# Antibody Fv replacements against *Vagococcus acidifermentans* acylphosphatase

Target acylphosphatase: MPDFPETELIAKRLIFSGNVQGVGFRQQFSLIAKKVGVTGWVRNLPDGRVESLVQGTEEKIAFLISYMQQQKRLFIRDVAEEQRDVSSELSHFSILY

Starting Fv, numbered sequentially along each chain: VH: QVQLVQSGAEVKKPGSSVKVSCKASGGSILVQKISWVRQAPGQGLEWMGWINLFDDKPNYAQKFQGRVIITADESSNTAYMELNSLKSEDTAVYYCAKDTKIPTRLGGTRYYDIINIWGQGTMVTVSS VL: DIVLTQTPLSLPVSLGDQASISCRSSQSLLDSNGDTNLHWYLQKPGQSPKLLIYKVSNRLSGVPDRFSGSGSGTDFTLKISRVEAEDLGVYFCSQTDEGGRVTFGAGTKLELK

Here is the predicted structure of the unmutated complex.
């Protein structure tokens, strides 16, 4: 019996560079994250980038990133990814201001 | 990793319909792009279409537009392909396949969807 | 639809030979992001296809380095530097356009002489 855990959680810190502020990025990111069941937060950085902490399955996180990259209105030049520890306290998805 | 398991072989008469199922395990179908590809005996691969369940929006190859219906059901984690008005030329192995998101560079600058995971195939034979 | 033309359709070899398979597209496969979405699959008898090379020249993890892909625009090549028995089967090139539509070449059967 091979066991394929459909809910193995991971967490990543994401940094999005490009034309990502003032274009509805955080709102759309939050909407998609909630729809696929990714928890965490997203915020603007003072330097013009967008930062997020995301927690979910690897497939859901990859889907979220890919979905945002397909949005032609958002010019995402680069996505930096950094692993983080899973936290039981990340139970919803928030926009941080 | 996601695995795809398809329904069993079918024998159909011309003019009828077939509906092949493709059950995913090891991941949620909600975030998958599922393609259907067929292969007639001794022939090459023929892409029929795909569905993105998140948007619930199929995209069909021109040849199959009007005859194929591709759907998916999140609660059963299963995709379906229905082919109508069957002809003997529709005799083939029908595969479901999903894309894997692959980065363009090590470290993940941009992800691309590329068909990589295939079901075992379902033989559909159309004969009178 | 984009048409992919593979040559040869059959390629007899001896083990240890170099093999070269061509795929030519009816139009440029360069997309608006500067990527070329041309991929190579191997289908062994009785098996589903397996991805080998993505985006012209990138080997999927676990694919031996004797496989290499090259090309640009409309003209693409898959090379096997030293054919082994496990390499036998039918090779397909594939493209995905910006609308997500996929086409396959007709296949090249790599087989023993």
């Amino acid at each position: 019996m091979p066991d394929f855990p459909e809910t193995e959680l991971i967490a990543k810190r994401l940094i999005f560079s490009g034309n990502v502020q003032g274009v509805g990025f955080r709102q759309q990111f939050s909407l998609i994250a909630k729809k696929v069941g990714v928890t965490g937060w997203v915020r603007n950085l003072p330097d013009g980038r967008v930062e997020s902490l995301v927690q979910g399955t690897e497939e859901k996180i990859a889907f979220l990133i890919s979905y945002m990259q397909q949005q032609k209105r958002l010019f995402i030049r680069d996505v930096a990814e950094e692993q983080r520890d899973v936290s039981s306290e990340l139970s919803h998805f928030s926009i941080l201001y | 990793q996601v695995q795809l398991v398809q329904s069993g072989a079918e024998v159909k008469k011309p003019g009828s319909s077939v509906k092949v199922s493709c059950k995913a395990s090891g991941g949620s179908i909600l975030v998958q792009k599922i393609s259907w590809v067929r292969q007639a005996p001794g022939q090459g691969l023929e892409w029929m279409g795909w569905i993105n369940l998140f948007d619930d929006k199929p995209n069909y190859a021109q040849k199959f537009q009007g005859r194929v219906i591709i759907t998916a059901d999140e609660s059963s984690n299963t995709a379906y392909m229905e082919l109508n008005s069957l002809k003997s030329e529709d005799t083939a192995v029908y595969y479901c396949a999903k894309d894997t998101k692959i980065p363009t560079r090590l470290g993940g600058t941009r992800y691309y969807d590329i068909i990589n995971i295939w079901g075992q195939g379902t033989m559909v034979t159309v004969s009178s | 639809d984009i048409v992919l033309t593979q040559t040869p359709l059959s390629l007899p070899v001896s083990l240890g030979d170099q093999a070269s398979i061509s795929c030519r597209s009816s139009q440029s496969l360069l997309d608006s992001n500067g990527d070329t979405n041309l991929h190579w699959y191997l289908q062994k008898p009785g098996q589903s296809p397996k991805l080998l090379i993505y985006k012209v020249s990138n080997r999927l993890s676990g694919v031996p380095d004797r496989f290499s892909g090259s090309g640009s625009g409309t003209d693409f090549t898959l090379k096997i530097s030293r054919v082994e028995a496990e390499d036998l089967g039918v090779y397909f090139c594939s493209q995905t356009d910006e609308g997500g539509r996929v086409t396959f070449g007709a296949g090249t059967k790599l087989e023993l002489k």

All structures and binding effects here are computed, not measured.

## VH V31L/D113E

VH Val31 rests on target Val36, Glu59 and Phe63; VH Asp113 grazes target Ser66 and Gln70. How does V31L/D113E affect binding?

Prediction: Very negatively, most likely. No reliable pose emerges. Both replacements add bulk, but their effects cannot be separated.

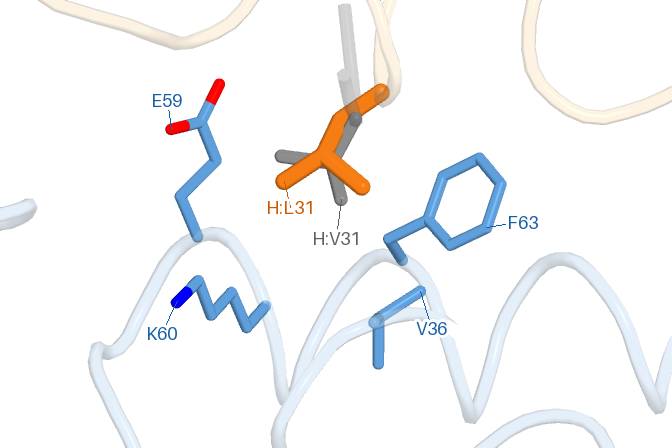
VH V31L (old side chain gray, new orange) beside target Val36, Glu59, Lys60 and Phe63 (blue). The close-ups each come from a single predicted structure, whose polar contacts are dashed; a bond that most other predictions lack is treated as absent in the text.

## VH V31K/R110L

VH Val31 occupies a largely nonpolar patch; VH Arg110 contacts target Gln69 and hydrogen-bonds to the Ile76 backbone. Does V31K/R110L tighten or loosen binding?

Prediction: Loosens it greatly, by the look of it. The pose becomes uncertain. Burying a charge or removing the hydrogen bond could be responsible.

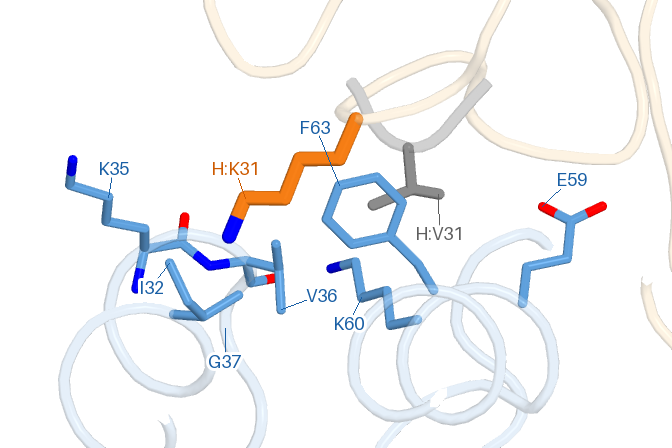
VH V31K, overlaid on the earlier pose, near target Val36, Glu59 and Phe63.

## VH D55N

VH Asp55 brushes target Tyr67. True or false: D55N weakens binding.

Prediction: True, it binds less well. The asparagine holds no lasting contact, suggesting that aspartate's charge helps here.

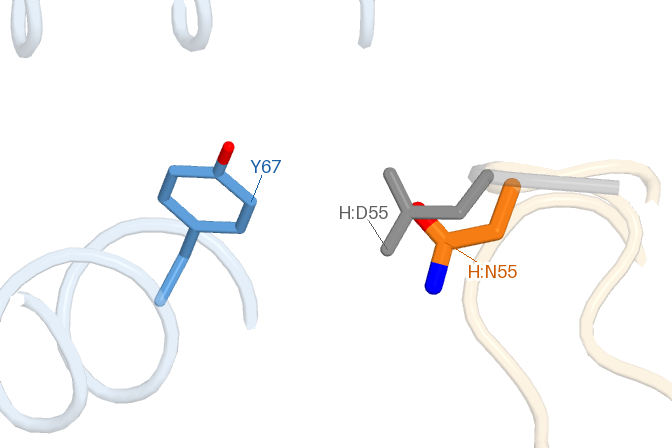
VH D55N beside target Tyr67.

## VH V31L/K33R and VL N33Y

VH Val31 touches target Val36, Glu59 and Phe63; VH Lys33 and VL Asn33 lack steady partners. With all three replaced, does binding drop?

Prediction: No, it is expected to rise, and this becomes the best design so far. In a shifted pose, VH Leu31 adds target Lys60, VH Arg33 grazes target Gln70, and VL Tyr33 skims target Phe75 and Ile76. VH Arg105 gains a salt bridge to target Asp78. Broader coverage may explain the shared gain. Leucine's acceptance here casts suspicion on the earlier VH D113E.

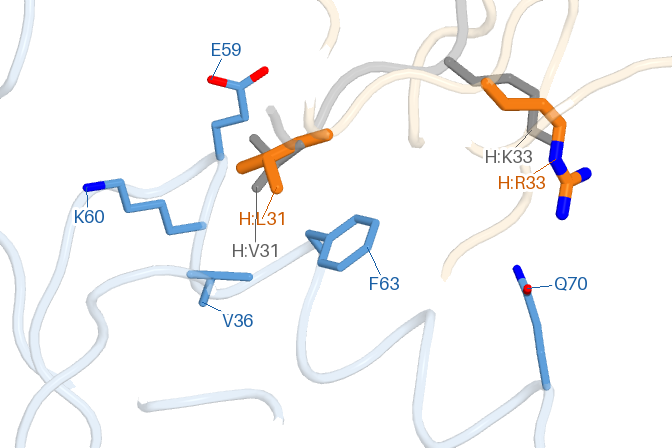
VH V31L/K33R with target Val36, Glu59, Lys60, Phe63 and Gln70.

## VH D55S/Y111I

VH Asp55 brushes target Tyr67. VH Tyr111 lies against target Ala62 and Ile65, its backbone hydrogen-bonding to Gln69. Is this mutant a downgrade?

Prediction: Yes, a severe one. No dependable pose is found; losing the aromatic ring may remove an anchor.

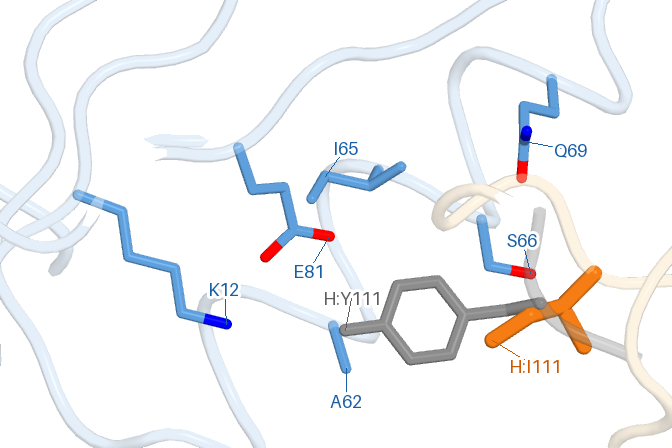
VH Y111I near target Ala62, Ile65, Gln69 and Glu81.

## VH N52Q

VH Asn52 has no stable target contact. Statement: N52Q impairs recognition. True?

Prediction: Not true; recognition improves, and the replacement is kept. The extra methylene probably lets the amide reach target Gln70, its new hydrogen-bond partner. VH Thr109 settles onto target Val79, although CDR-H3 loses hydrogen bonds to target Gln69 and Ile76.

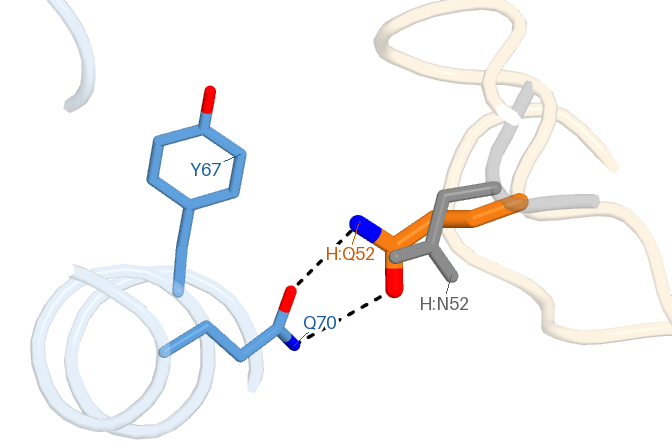
VH N52Q beside target Tyr67 and Gln70.

## VH L31V/D55N

VH Leu31 contacts target Glu59, Lys60 and Phe63; VH Asp55 leans on target Tyr67. What is the impact of L31V/D55N?

Prediction: Negative, most likely. The valine trades target Lys60 for Val36, and the asparagine only grazes Tyr67. The pose shifts, forming new polar contacts but breaking the hydrogen bonds of VH Gln32 and Gln52. D55N, unfavorable alone, could account for the decline.

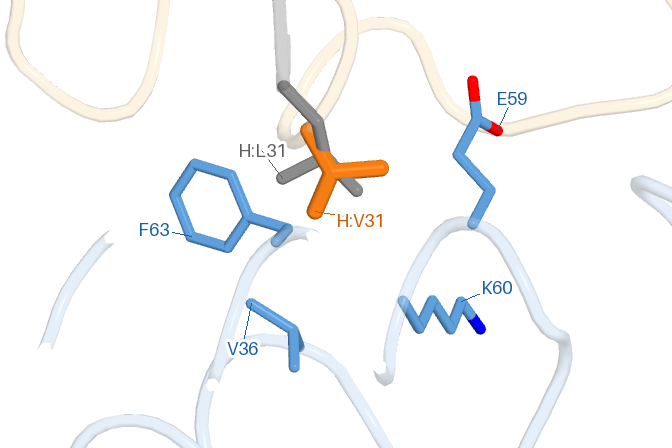
VH L31V with target Val36, Glu59, Lys60 and Phe63.

## VH R33S/F54T/Y111D

VH Arg33 skims target Gln70, VH Phe54 nestles among target Ile32, Lys35, Val36, Phe63 and Tyr67, and VH Tyr111 covers target Ala62 and Ile65. Is this mutant's binding tightened or loosened?

Prediction: Much loosened, it seems, with no trustworthy pose. Exchanging two aromatic rings for small polar groups probably strips away hydrophobic packing.

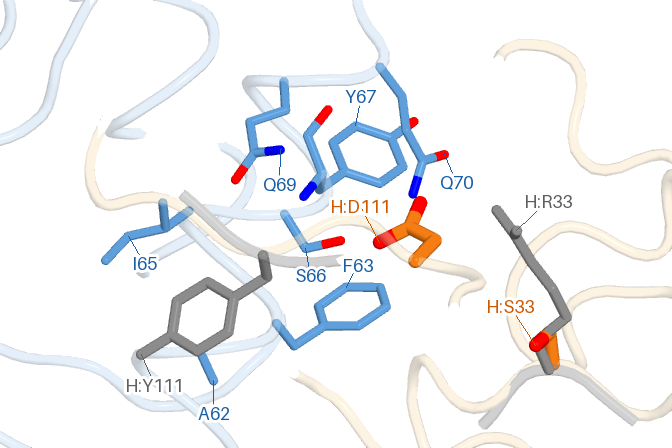
VH R33S/Y111D, overlaid on the earlier pose, near target Ala62, Ile65, Gln69 and Gln70.

## VH F54Y/D55A

VH Phe54 fills that hydrophobic patch and shares target Tyr67 with VH Asp55. True or false: F54Y/D55A binds less well than the best design so far.

Prediction: True, far less well. The Fv cannot be placed reliably. The patch may reject a hydroxyl, though losing the aspartate could also matter.

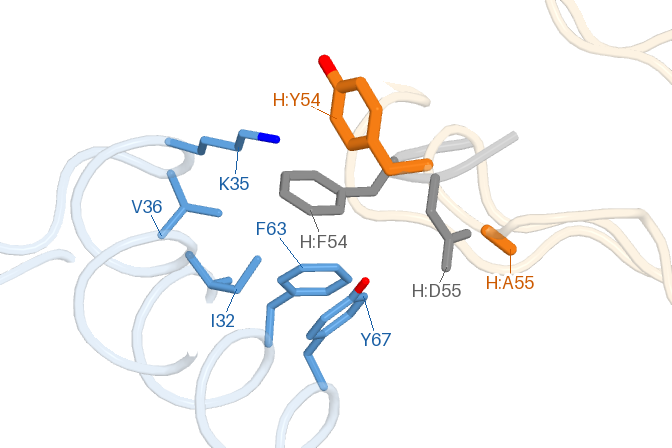
VH F54Y/D55A, overlaid on the earlier pose, with target Ile32, Lys35, Val36, Phe63 and Tyr67.

## VH D55Y/G108L

VH Asp55 touches target Tyr67; VH Gly108 has no steady partner. Assume both are replaced. Does binding drop?

Prediction: Yes, sharply. VH Tyr55 keeps target Tyr67 and hydrogen-bonds to Gln70, while VH Leu108 meets target Asp78. However, VH Gln52 loses its bond to target Gln70, and packing against Val79 and Phe75 disappears. The added bulk may displace better contacts.

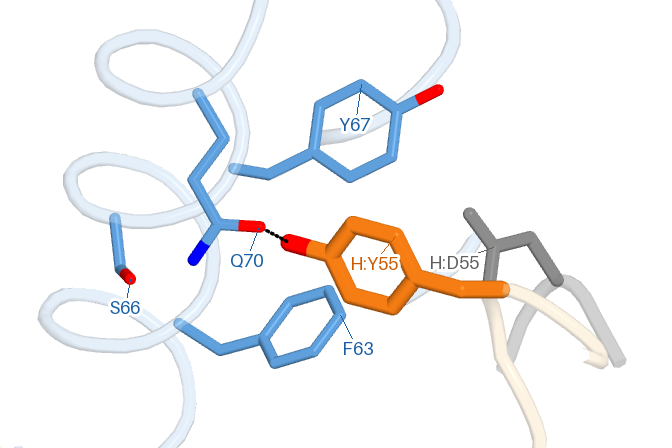
VH D55Y near target Phe63, Ser66, Tyr67 and Gln70.

## VH Q52L/G107R and VL Y33N

VH Gln52 hydrogen-bonds to target Gln70, VH Gly107 grazes target Glu81, and VL Tyr33 rests on target Phe75. Should this mutant count as a downgrade?

Prediction: No, essentially a lateral move, and it is not kept. The leucine meets target Phe63, the arginine skims target Arg77 to Val79, and the asparagine disengages. New CDR-H3 hydrogen bonds may offset the losses, which include the salt bridge to target Asp78.

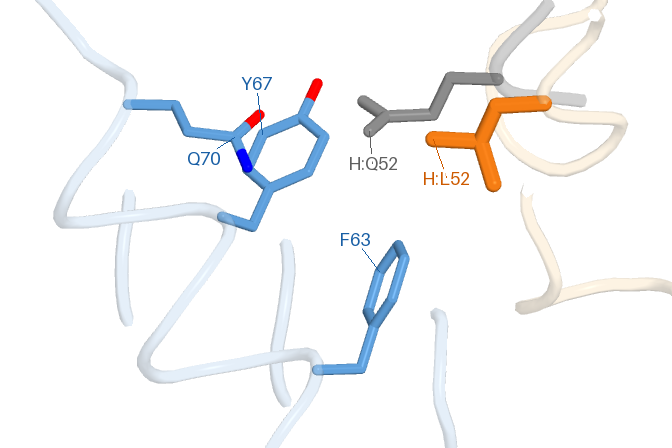
VH Q52L beside target Phe63, Tyr67 and Gln70.

## VH K101R/T109G and VL Y33N

VH Lys101 lies along target Ala62, Phe63 and Ser66; VH Thr109 touches target Val79, and VL Tyr33 target Phe75. Statement: these replacements impair recognition. True?

Prediction: Not true; recognition stays about level, and the best design so far stands. The arginine gives up target Ser66, which VH Asp113 now hydrogen-bonds. The glycine bonds backbone to backbone with target Val79, and the asparagine retains Phe75. These exchanges apparently balance.

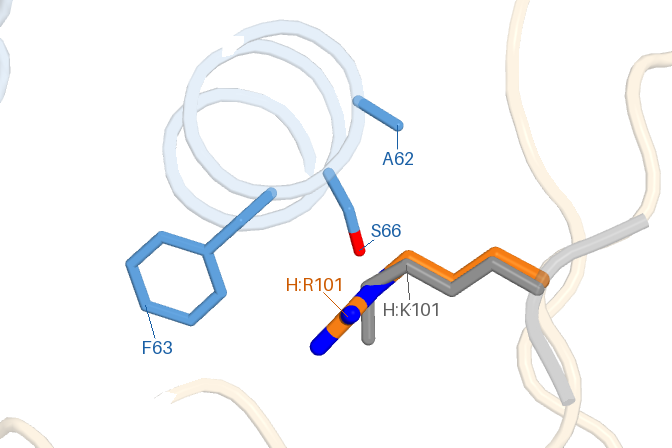
VH K101R with target Ala62, Phe63 and Ser66.

## VH K101I and VL G100F

VH Lys101 contacts target Ala62, Phe63 and Ser66; VL Gly100 makes no lasting contact. How does this pair of replacements affect binding?

Prediction: Very positively, most likely, and both carry forward. VH Ile101 sits on target Ala62 and Ser66, and VL Phe100 covers target Gln70. The pose shifts: VH Thr104 hydrogen-bonds to target Val79 and Glu81, while the Asp78 salt bridge goes. Nonpolar packing and a new hold on the strand plausibly contribute, but neither replacement is tested alone.

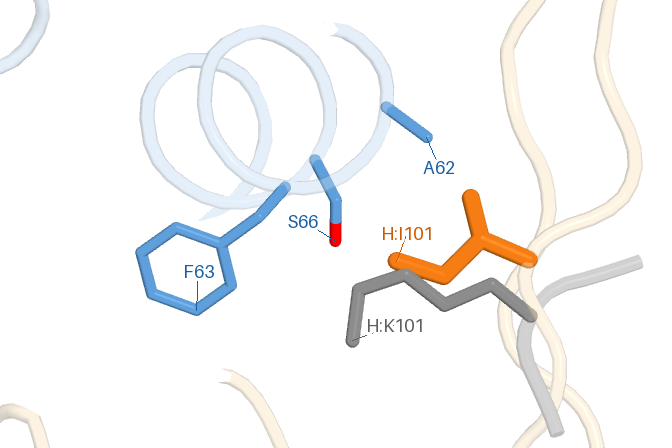
VH K101I with target Ala62, Phe63 and Ser66.

## VH I101F/T104S and VL Y33K

VH Ile101 touches target Ala62 and Ser66, VH Thr104 holds target Val79 and Glu81, and VL Tyr33 meets target Phe75. Does binding tighten or loosen in this mutant?

Prediction: It appears to loosen greatly. The phenylalanine contacts target Phe4 and Ala62, the lysine brushes target Gln69 and Ile76, and the serine detaches. VH Arg105 also releases target Glu81, so lost strand contacts are a likely cause.

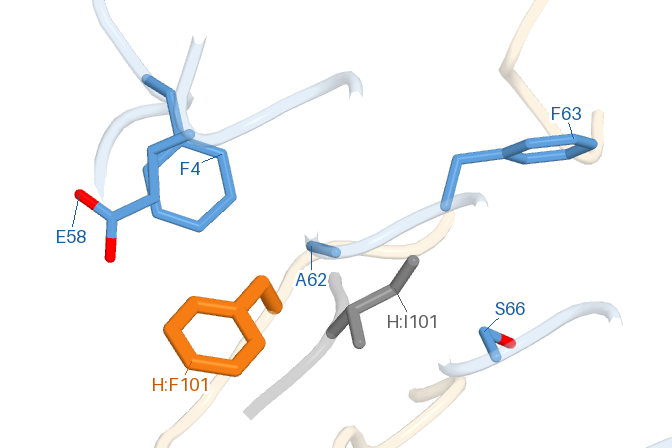
VH I101F near target Phe4, Ala62 and Ser66.

## VH Q32R

VH Gln32 hydrogen-bonds to target Glu59. True or false: Q32R weakens binding.

Prediction: True, by a wide margin. Despite the complementary charge, arginine merely grazes target Glu59, along with Ala62 and Phe63. The pose shifts, costing contacts at VH Leu31, Ile101 and Thr104. Arginine is probably too long for this site.

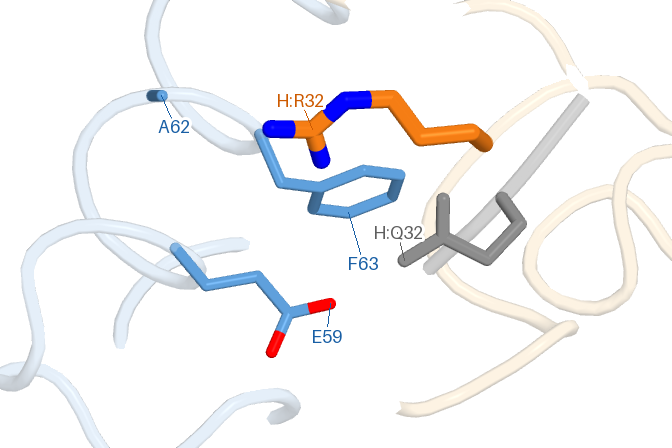
VH Q32R beside target Glu59, Ala62 and Phe63.

## What the predictions favor

The overall best design carries VH V31L/K33R/N52Q/K101I and VL N33Y/G100F. Its interface is confidently modelled, and it is predicted to bind far better than the start.

Final Fv: VH: QVQLVQSGAEVKKPGSSVKVSCKASGGSILLQRISWVRQAPGQGLEWMGWIQLFDDKPNYAQKFQGRVIITADESSNTAYMELNSLKSEDTAVYYCAKDTIIPTRLGGTRYYDIINIWGQGTMVTVSS VL: DIVLTQTPLSLPVSLGDQASISCRSSQSLLDSYGDTNLHWYLQKPGQSPKLLIYKVSNRLSGVPDRFSGSGSGTDFTLKISRVEAEDLGVYFCSQTDEGFRVTFGAGTKLELK

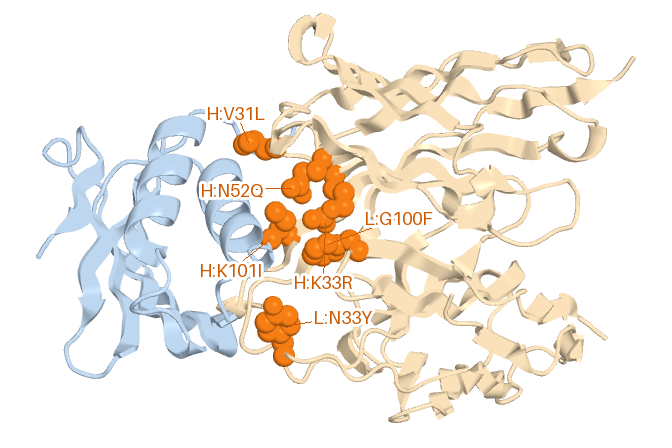
The final complex, with the target pale blue, the binder pale orange and replaced side chains as orange spheres.

Against the target's helices, the predictions favor nonpolar side chains: leucine at VH 31, isoleucine at VH 101, and phenylalanine at VH 54 and VL 100, although this evidence comes from combined replacements. Single replacements support three polar choices: VH Gln32 for target Glu59, VH Gln52 for target Gln70, and VH Asp55 for target Tyr67.

Along the target strand from Ile76 to Glu81, they favor hydrogen bonds from VH Thr104, Arg105, Thr109, Arg110 and Tyr111, many involving backbone atoms. The ring of VH Tyr111 spans helix and strand.

They argue against arginine at VH 32 and against replacing VH Asp55. Mutants that alter VH Phe54 or Tyr111, or put a charge at VH 31, also fare poorly in the models, as does added bulk that displaces existing contacts.